# Reshaping a minibinder for a thioesterase domain

The starting design is an 85-residue minibinder that lays its first two helices and its opening loop against the strands of its target, a thioesterase domain-containing protein from Pseudomonadota.

Target: MQLSNPFLQSLGVELVQWAPGEAEFHMSIQSRHLNRQGMLHGGLVATLLDAACGYAGLHAGDGEEEIHGVTVMLNIAYLKAARSGSVIARGRVSRSGRSLYFAEATLVSEGGELLATAQGTFKQGGDRHAS

Starting design: GRRRAFGLADFSDEELQDILEDLADFLEEIARDGRDTAQNQRLLAQIAQLVQQIGEILFGKPPELERPDPAEIQRVVEELKRILQ

Predicted starting complex, target first:
Amino acid sequence: MQLSNPFLQSLGVELVQWAPGEAEFHMSIQSRHLNRQGMLHGGLVATLLDAACGYAGLHAGDGEEEIHGVTVMLNIAYLKAARSGSVIARGRVSRSGRSLYFAEATLVSEGGELLATAQGTFKQGGDRHAS
Amino acid sequence: GRRRAFGLADFSDEELQDILEDLADFLEEIARDGRDTAQNQRLLAQIAQLVQQIGEILFGKPPELERPDPAEIQRVVEELKRILQ
Repeated sequence: MQLSNPFLQSLGVELVQWAPGEAEFHMSIQSRHLNRQGMLHGGLVATLLDAACGYAGLHAGDGEEEIHGVTVMLNIAYLKAARSGSVIARGRVSRSGRSLYFAEATLVSEGGELLATAQGTFKQGGDRHAS
Repeated sequence: GRRRAFGLADFSDEELQDILEDLADFLEEIARDGRDTAQNQRLLAQIAQLVQQIGEILFGKPPELERPDPAEIQRVVEELKRILQ
């Protein structure tokens, strides 16, 4: 699937599944993704989890209009380091209201190891703006 | 006009009111469910954390929440909604 997010594109992050309440991202680990210890950078782990949680609630359902959202809170547990291979971030909406939704995500290795988990809170506004 | 909001402190009073209304609805649903599931515990913890941050923005300190009890959190949510009016 094609991303319209230049930041995620520049990192090599690919959206591979997107449906109402669900999003899945894949990324192949490259040297530029690693910290000085040769492990997937914790900030990039957070980026993948934020994307999975956020996009899970941004699918318009009808595919007509893009829903805009803002990360309000993201809580992450870092469980296991990754050094190479591919990683999979899977997000799912857990509760949704009119303007706020909660989502959960996991980051797993291609071998199935759980690397990190997240719980996120997001504000969606569509066409509404603060003035 | 203002640019797109990027966090709680950037939201307007109207946007904070919308958030608090959603939180009140979630709390009622959790209380009506009555079950102490892992999902309900996680939701209560997330709601409590958000309520404390909104309180910090509005009053300069988080509300005192010793335990994330739905009824206690709901009381604080209603107080915050009243203040934003």

Helix 1 follows target residues R95 to F102 and also reaches target K123. Helix 2 covers target M73, F102 and Q119, while the opening loop rests against target V72. All structures and binding effects here are computed, not measured.

Each step alters the parent sequence, meaning the best design so far. Swaps always name binder residues.

## Step 1: K81R

Binder K81, in helix 3, has no lasting contact with the target. What happens to binding when the binder carries K81R?

Predicted binding stays level. Arginine keeps the charge and likewise stays clear of the target, and the parent sequence stands.

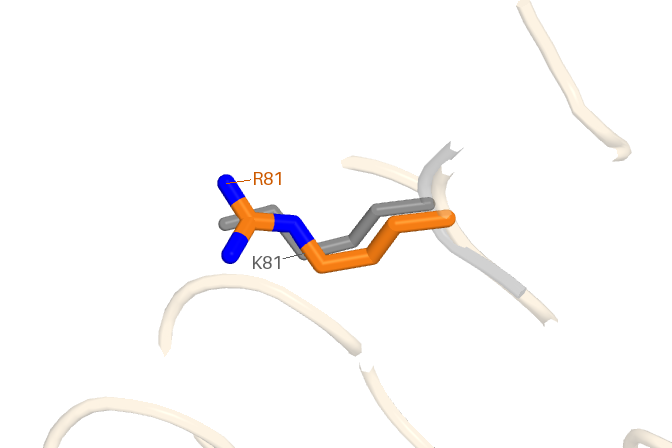
K81R, with the old side chain gray and the new one orange; target residues, blue in close-ups, are too distant to appear. Dashes in these pictures mark polar contacts in a single prediction; a bond that most other predictions lack is treated as absent in the text.

## Step 2: F6W

Binder F6, in the opening loop, grazes target T71 and V70. Would F6W bind any differently from the parent sequence?

No, essentially no differently in the prediction. The larger ring only brushes target T71 and V72, so its extra surface seems to go unused. F6 stays.

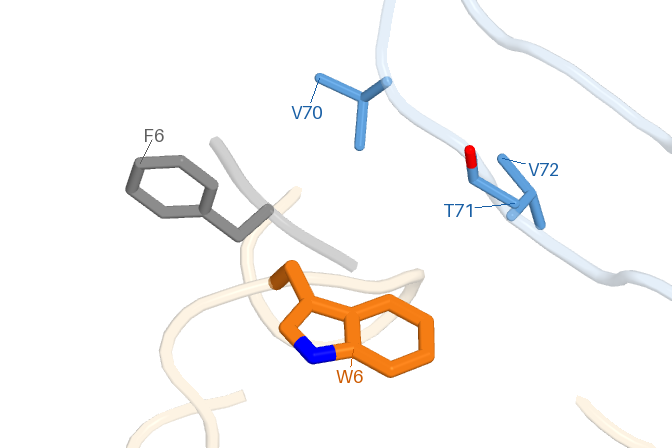
F6W beside target V70, T71 and V72.

## Step 3: F6V

What's the binding outcome of F6V, which removes that same ring from beside target V70 and T71?

No meaningful shift is predicted. Valine skims the same residues, suggesting that the ring contributes little in this pose. The swap is not kept.

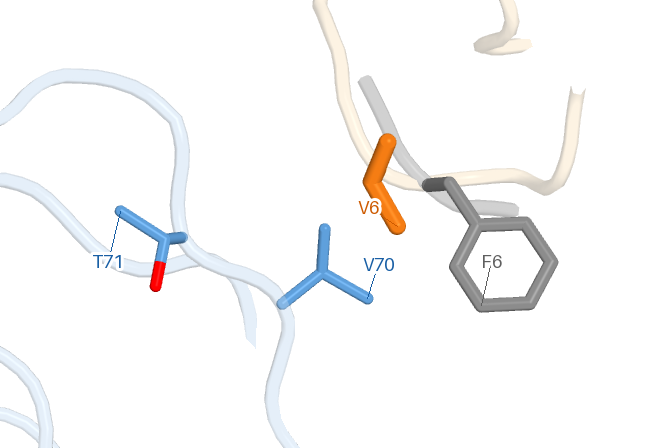
F6V beside target V70 and T71.

## Step 4: R2Y/F26Y

Binder R2 lies off the interface in the loop, while F26 in helix 1 rests against target R95, S96, G97 and F102. Does R2Y/F26Y make this a weaker binder?

Yes, it is predicted to be weaker, and both swaps are dropped. Y2 finds no partner. Y26 keeps the ring's contacts and hydrogen-bonds to the backbone of target G97 and L100, but binder D22 loses its hydrogen bond to target S99. The hydroxyl may disturb the neighboring polar network, although neither swap is tested alone.

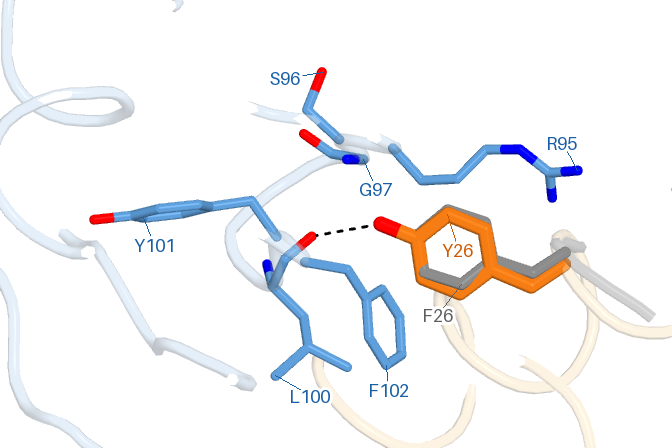
F26Y among target R95, S96, G97, L100, Y101 and F102.

## Step 5: I83L

Binder I83, in helix 3, sits outside the interface. What happens to binding with I83L?

Binding is expected to stay level. Leucine is similarly hydrophobic and does not engage the target either, so I83 remains.

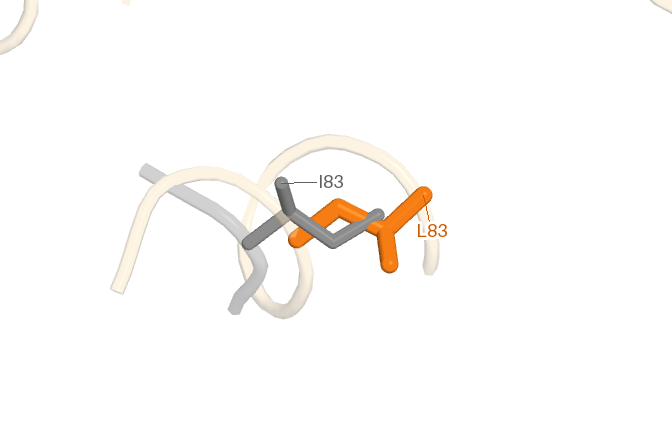
I83L, with no target residue near enough to draw.

## Step 6: I19M/L43I

Binder I19 in helix 1 touches target L100 and K123, and binder L43 in helix 2 touches target R95 and F102. Would I19M/L43I bind any differently from the parent sequence?

Yes, more strongly in the prediction, and this becomes the parent sequence. Both new side chains keep the old partners. Elsewhere, binder F6 settles against target V70, binder Q39 meets target S94, and binder N40 hydrogen-bonds to target R95. Flexible methionine and branched isoleucine may let the helices seat more closely, but the credit belongs to the pair.

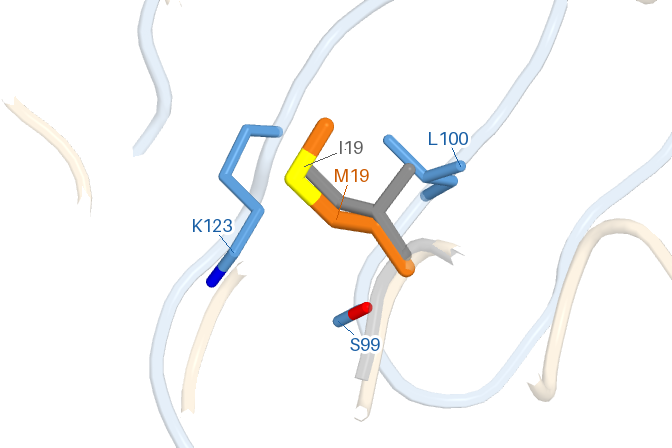
I19M beside target S99, L100 and K123.

## Step 7: N40R/R42K

In helix 2, binder N40 hydrogen-bonds to target R95, while binder R42 forms a salt bridge with target E104 and touches target Q119. What's the binding outcome of N40R/R42K?

A predicted reduction, so the pair is discarded. R40 has no stable partner, and K42 lacks the salt bridge and only grazes target Q119. Binder L50 gains contact with target T121, but binder F11, D18 and D22 each lose an interaction. Repulsion from target R95, lysine's shorter reach, or both could be responsible.

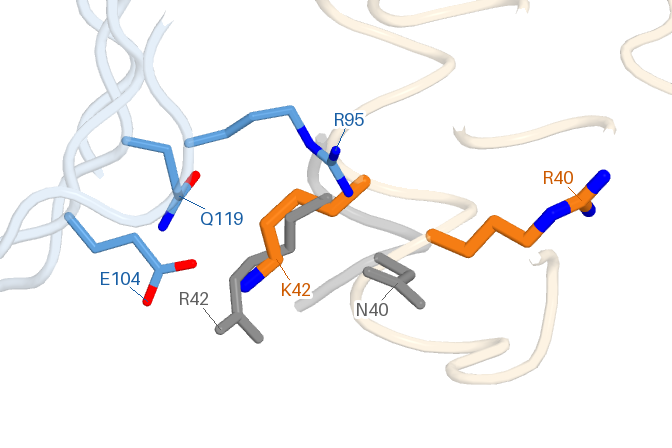
N40R/R42K near target R95, E104 and Q119.

## Step 8: Q46V/Q49F

In helix 2, binder Q46 touches target F102 and Q119 and hydrogen-bonds to the target G120 backbone. Binder Q49 touches target M73 and hydrogen-bonds to target N75. Does Q46V/Q49F make this a weaker binder?

Yes, modelled binding is weaker, and the glutamines stay. Both replacements touch target M73, and V46 also meets target F102, but the hydrogen bonds disappear. Binder F6 and Q39 lose contacts too. Hydrophobic contact apparently cannot make up for the amides along these strands.

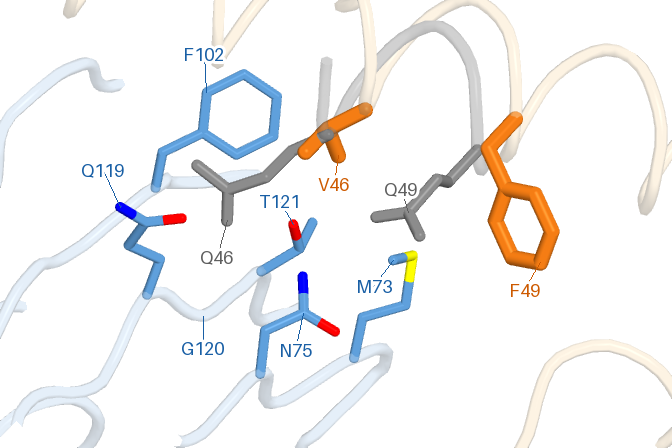
Q46V/Q49F against target M73, N75, F102, Q119, G120 and T121.

## Step 9: E15Y

Binder E15, in helix 1, lies against target K123. What happens to binding when the binder carries E15Y?

Predicted binding deteriorates, so E15 is retained. Tyrosine still meets target K123, but binder F6, F11 and D22 lose contact with target V70, V72 and G97, respectively. Removing a negative charge beside lysine may cost attraction, and the ring may nudge the binder's loop aside.

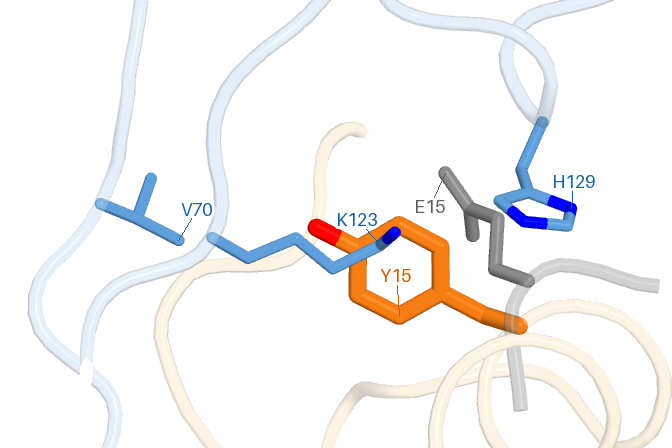
E15Y near target V70, K123 and H129.

## Step 10: D22G/L23E

In helix 1, binder D22 nestles against the target's G97–L100 stretch, hydrogen-bonding to its backbone and to target S99. Binder L23 touches target L100. Would D22G/L23E bind any differently from the parent sequence?

Yes, far more weakly in the prediction, and neither swap is kept. G22 merely brushes target S99, and E23 hardly reaches target L100. Binder D18 and M19 gain contacts, while binder F6, R42 and Q46 lose some. Glycine cannot replace the carboxylate's hydrogen bonds and tends to destabilize helices, while glutamate puts charge beside a hydrophobic residue. Either could drive the loss.

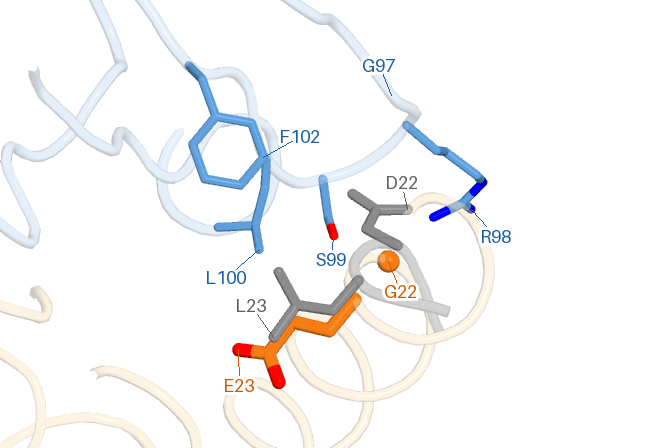
D22G/L23E beside target G97, R98, S99, L100 and F102.

## Step 11: L8I

Binder L8, in the loop, leans on target V72. What's the binding outcome of L8I?

No meaningful shift is computed, and L8 stays. Isoleucine seems to serve equally well against target V72, although binder F26 loses touch with target R95.

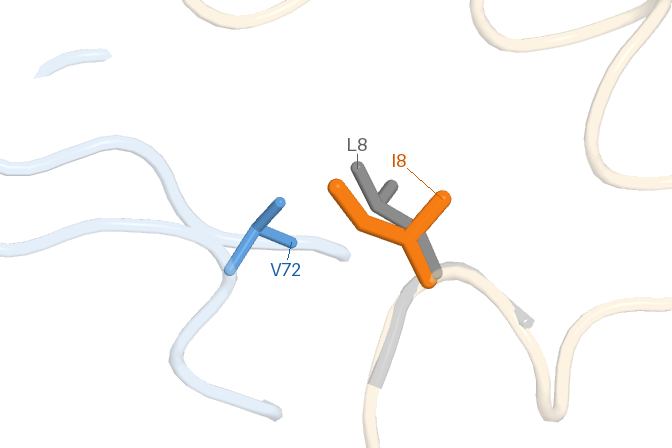
L8I beside target V72.

## Step 12: N40D

Binder N40 hydrogen-bonds to target R95 from helix 2. Does N40D make this a weaker binder?

No, a stronger one is predicted, and N40D joins the parent sequence. Aspartate forms a salt bridge with target R95, which also gains a salt bridge from binder D33 and contact with binder I30. Binder D18 loses its bridge to target R98. The likely benefit is a complementary charge with almost no change in size, which also fits arginine's failure to engage from this position.

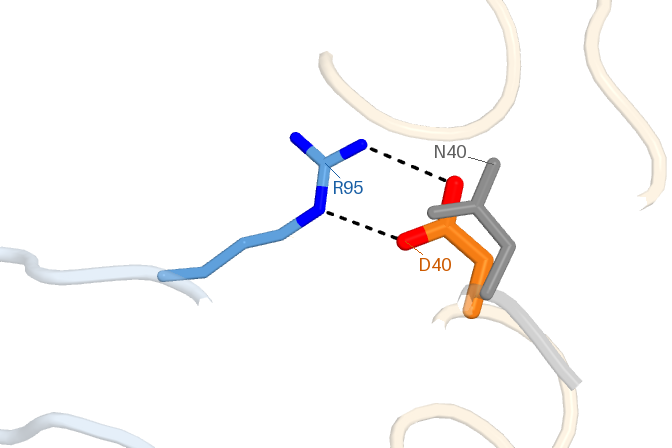
N40D beside target R95.

## Step 13: A5G/F6Y

In the binder's loop, A5 has no lasting partner and F6 now rests on target V70. What happens to binding with A5G/F6Y?

Predicted binding stays level, so the parent sequence stands. G5 remains free, and Y6 keeps the contact with target V70, its hydroxyl apparently adding little.

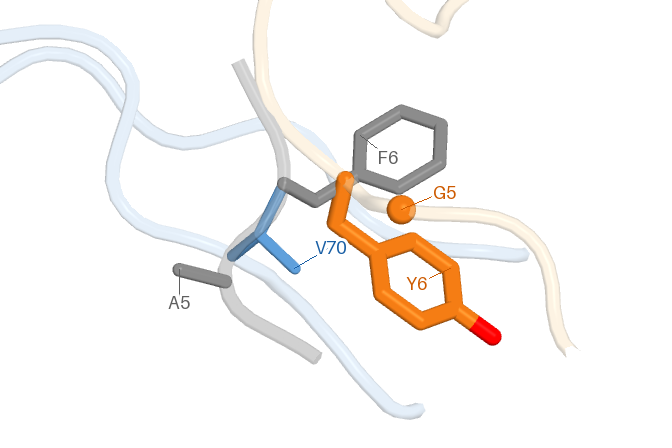
A5G/F6Y near target V70.

## Step 14: F26N/Q46F

Binder F26 touches target R95, S96, G97, L100 and F102. Binder Q46 touches target F102 and Q119 and hydrogen-bonds to target G120 and T121. Would F26N/Q46F bind any differently from the parent sequence?

Yes, it is expected to bind far more weakly, and the pair is dropped. N26 reaches only target R95. F46 spreads over target M73, N75, F102, Q119 and G120 but makes no hydrogen bonds. New contacts from binder D18 and I43 do not compensate. Losing the ring at 26, the amide at 46, or both probably explains the fall.

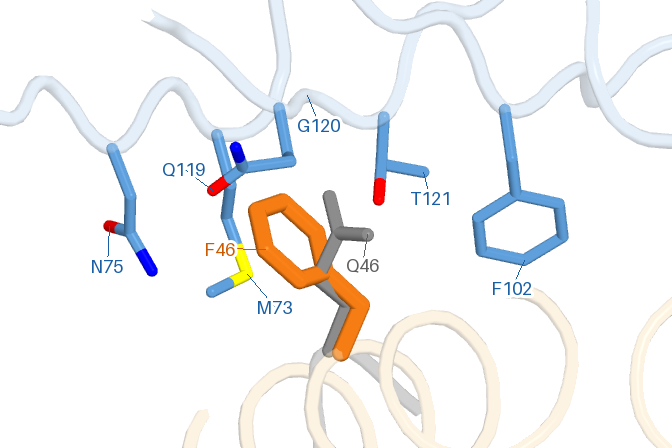
Q46F against target M73, N75, F102, Q119, G120 and T121.

## Step 15: F6Y

Binder F6 rests on target V70. What's the binding outcome of F6Y alone?

No meaningful shift is predicted, and F6 stays. Tyrosine only skims target V70 and T71, suggesting that close contact here matters little.

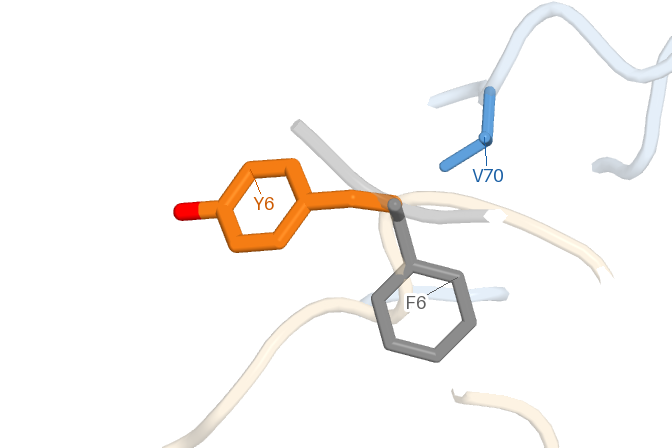
F6Y beside target V70.

## Step 16: G1H

Binder G1, at the tip of the loop, has no regular target partner. Does G1H make this a weaker binder?

No, computed binding is unchanged. Histidine just brushes target H129, probably too lightly to matter, and the swap is not kept.

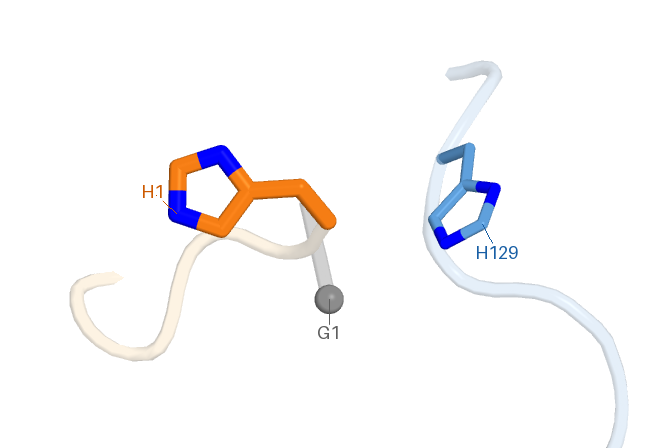
G1H near target H129, with the old binder laid onto the new pose.

## Step 17: R4N/F6Y

In the loop, binder R4 stays off the target while F6 touches target V70. What happens to binding with R4N/F6Y?

Binding is predicted to stay level, leaving the parent sequence unchanged. N4 finds no partner and Y6 holds the contact with target V70, consistent with a tolerant loop.

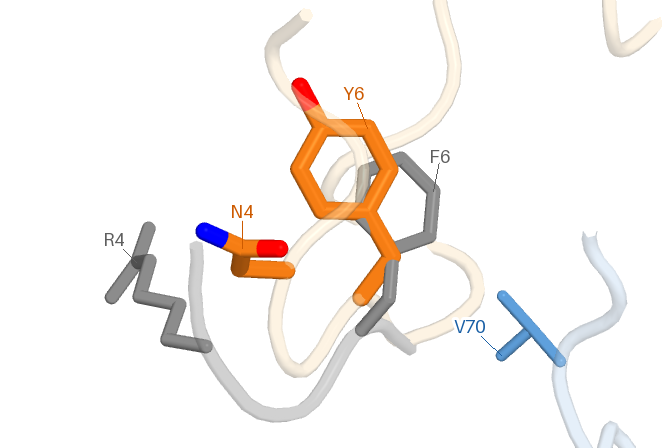
R4N/F6Y near target V70.

## What this target wants from a binder

The best design carries I19M/L43I/N40D. It is predicted to bind better than the start, and its interface is modelled with confidence.

Final design: GRRRAFGLADFSDEELQDMLEDLADFLEEIARDGRDTAQDQRILAQIAQLVQQIGEILFGKPPELERPDPAEIQRVVEELKRILQ

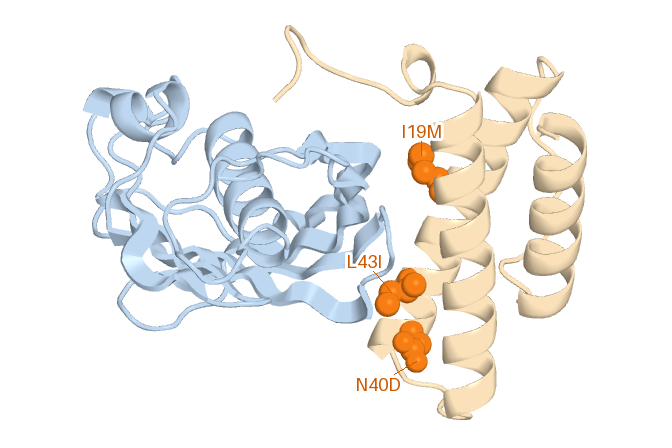
The final complex, with the target pale blue, the binder pale orange and the side chains changed by I19M/L43I/N40D as orange spheres.

The predictions favor a hydrophobic center over target L100 and F102, supplied by binder M19, L23, F26, I43 and I47. Around it they favor complementary charges: binder E29, D33 and D40 around target R95, binder E15 beside target K123, and binder R42 reaching target E104. They also favor keeping side chains that hydrogen-bond to the target's backbone, namely aspartate at binder position 22 and glutamine at 46.

The changes to avoid are tyrosine at binder position 15 and, on evidence from paired swaps only, glycine at 22, charge at 23, tyrosine or asparagine at 26, arginine at 40, lysine at 42, and hydrophobic replacements at 46 and 49. Swaps confined to the opening loop or helix 3 make little predicted difference.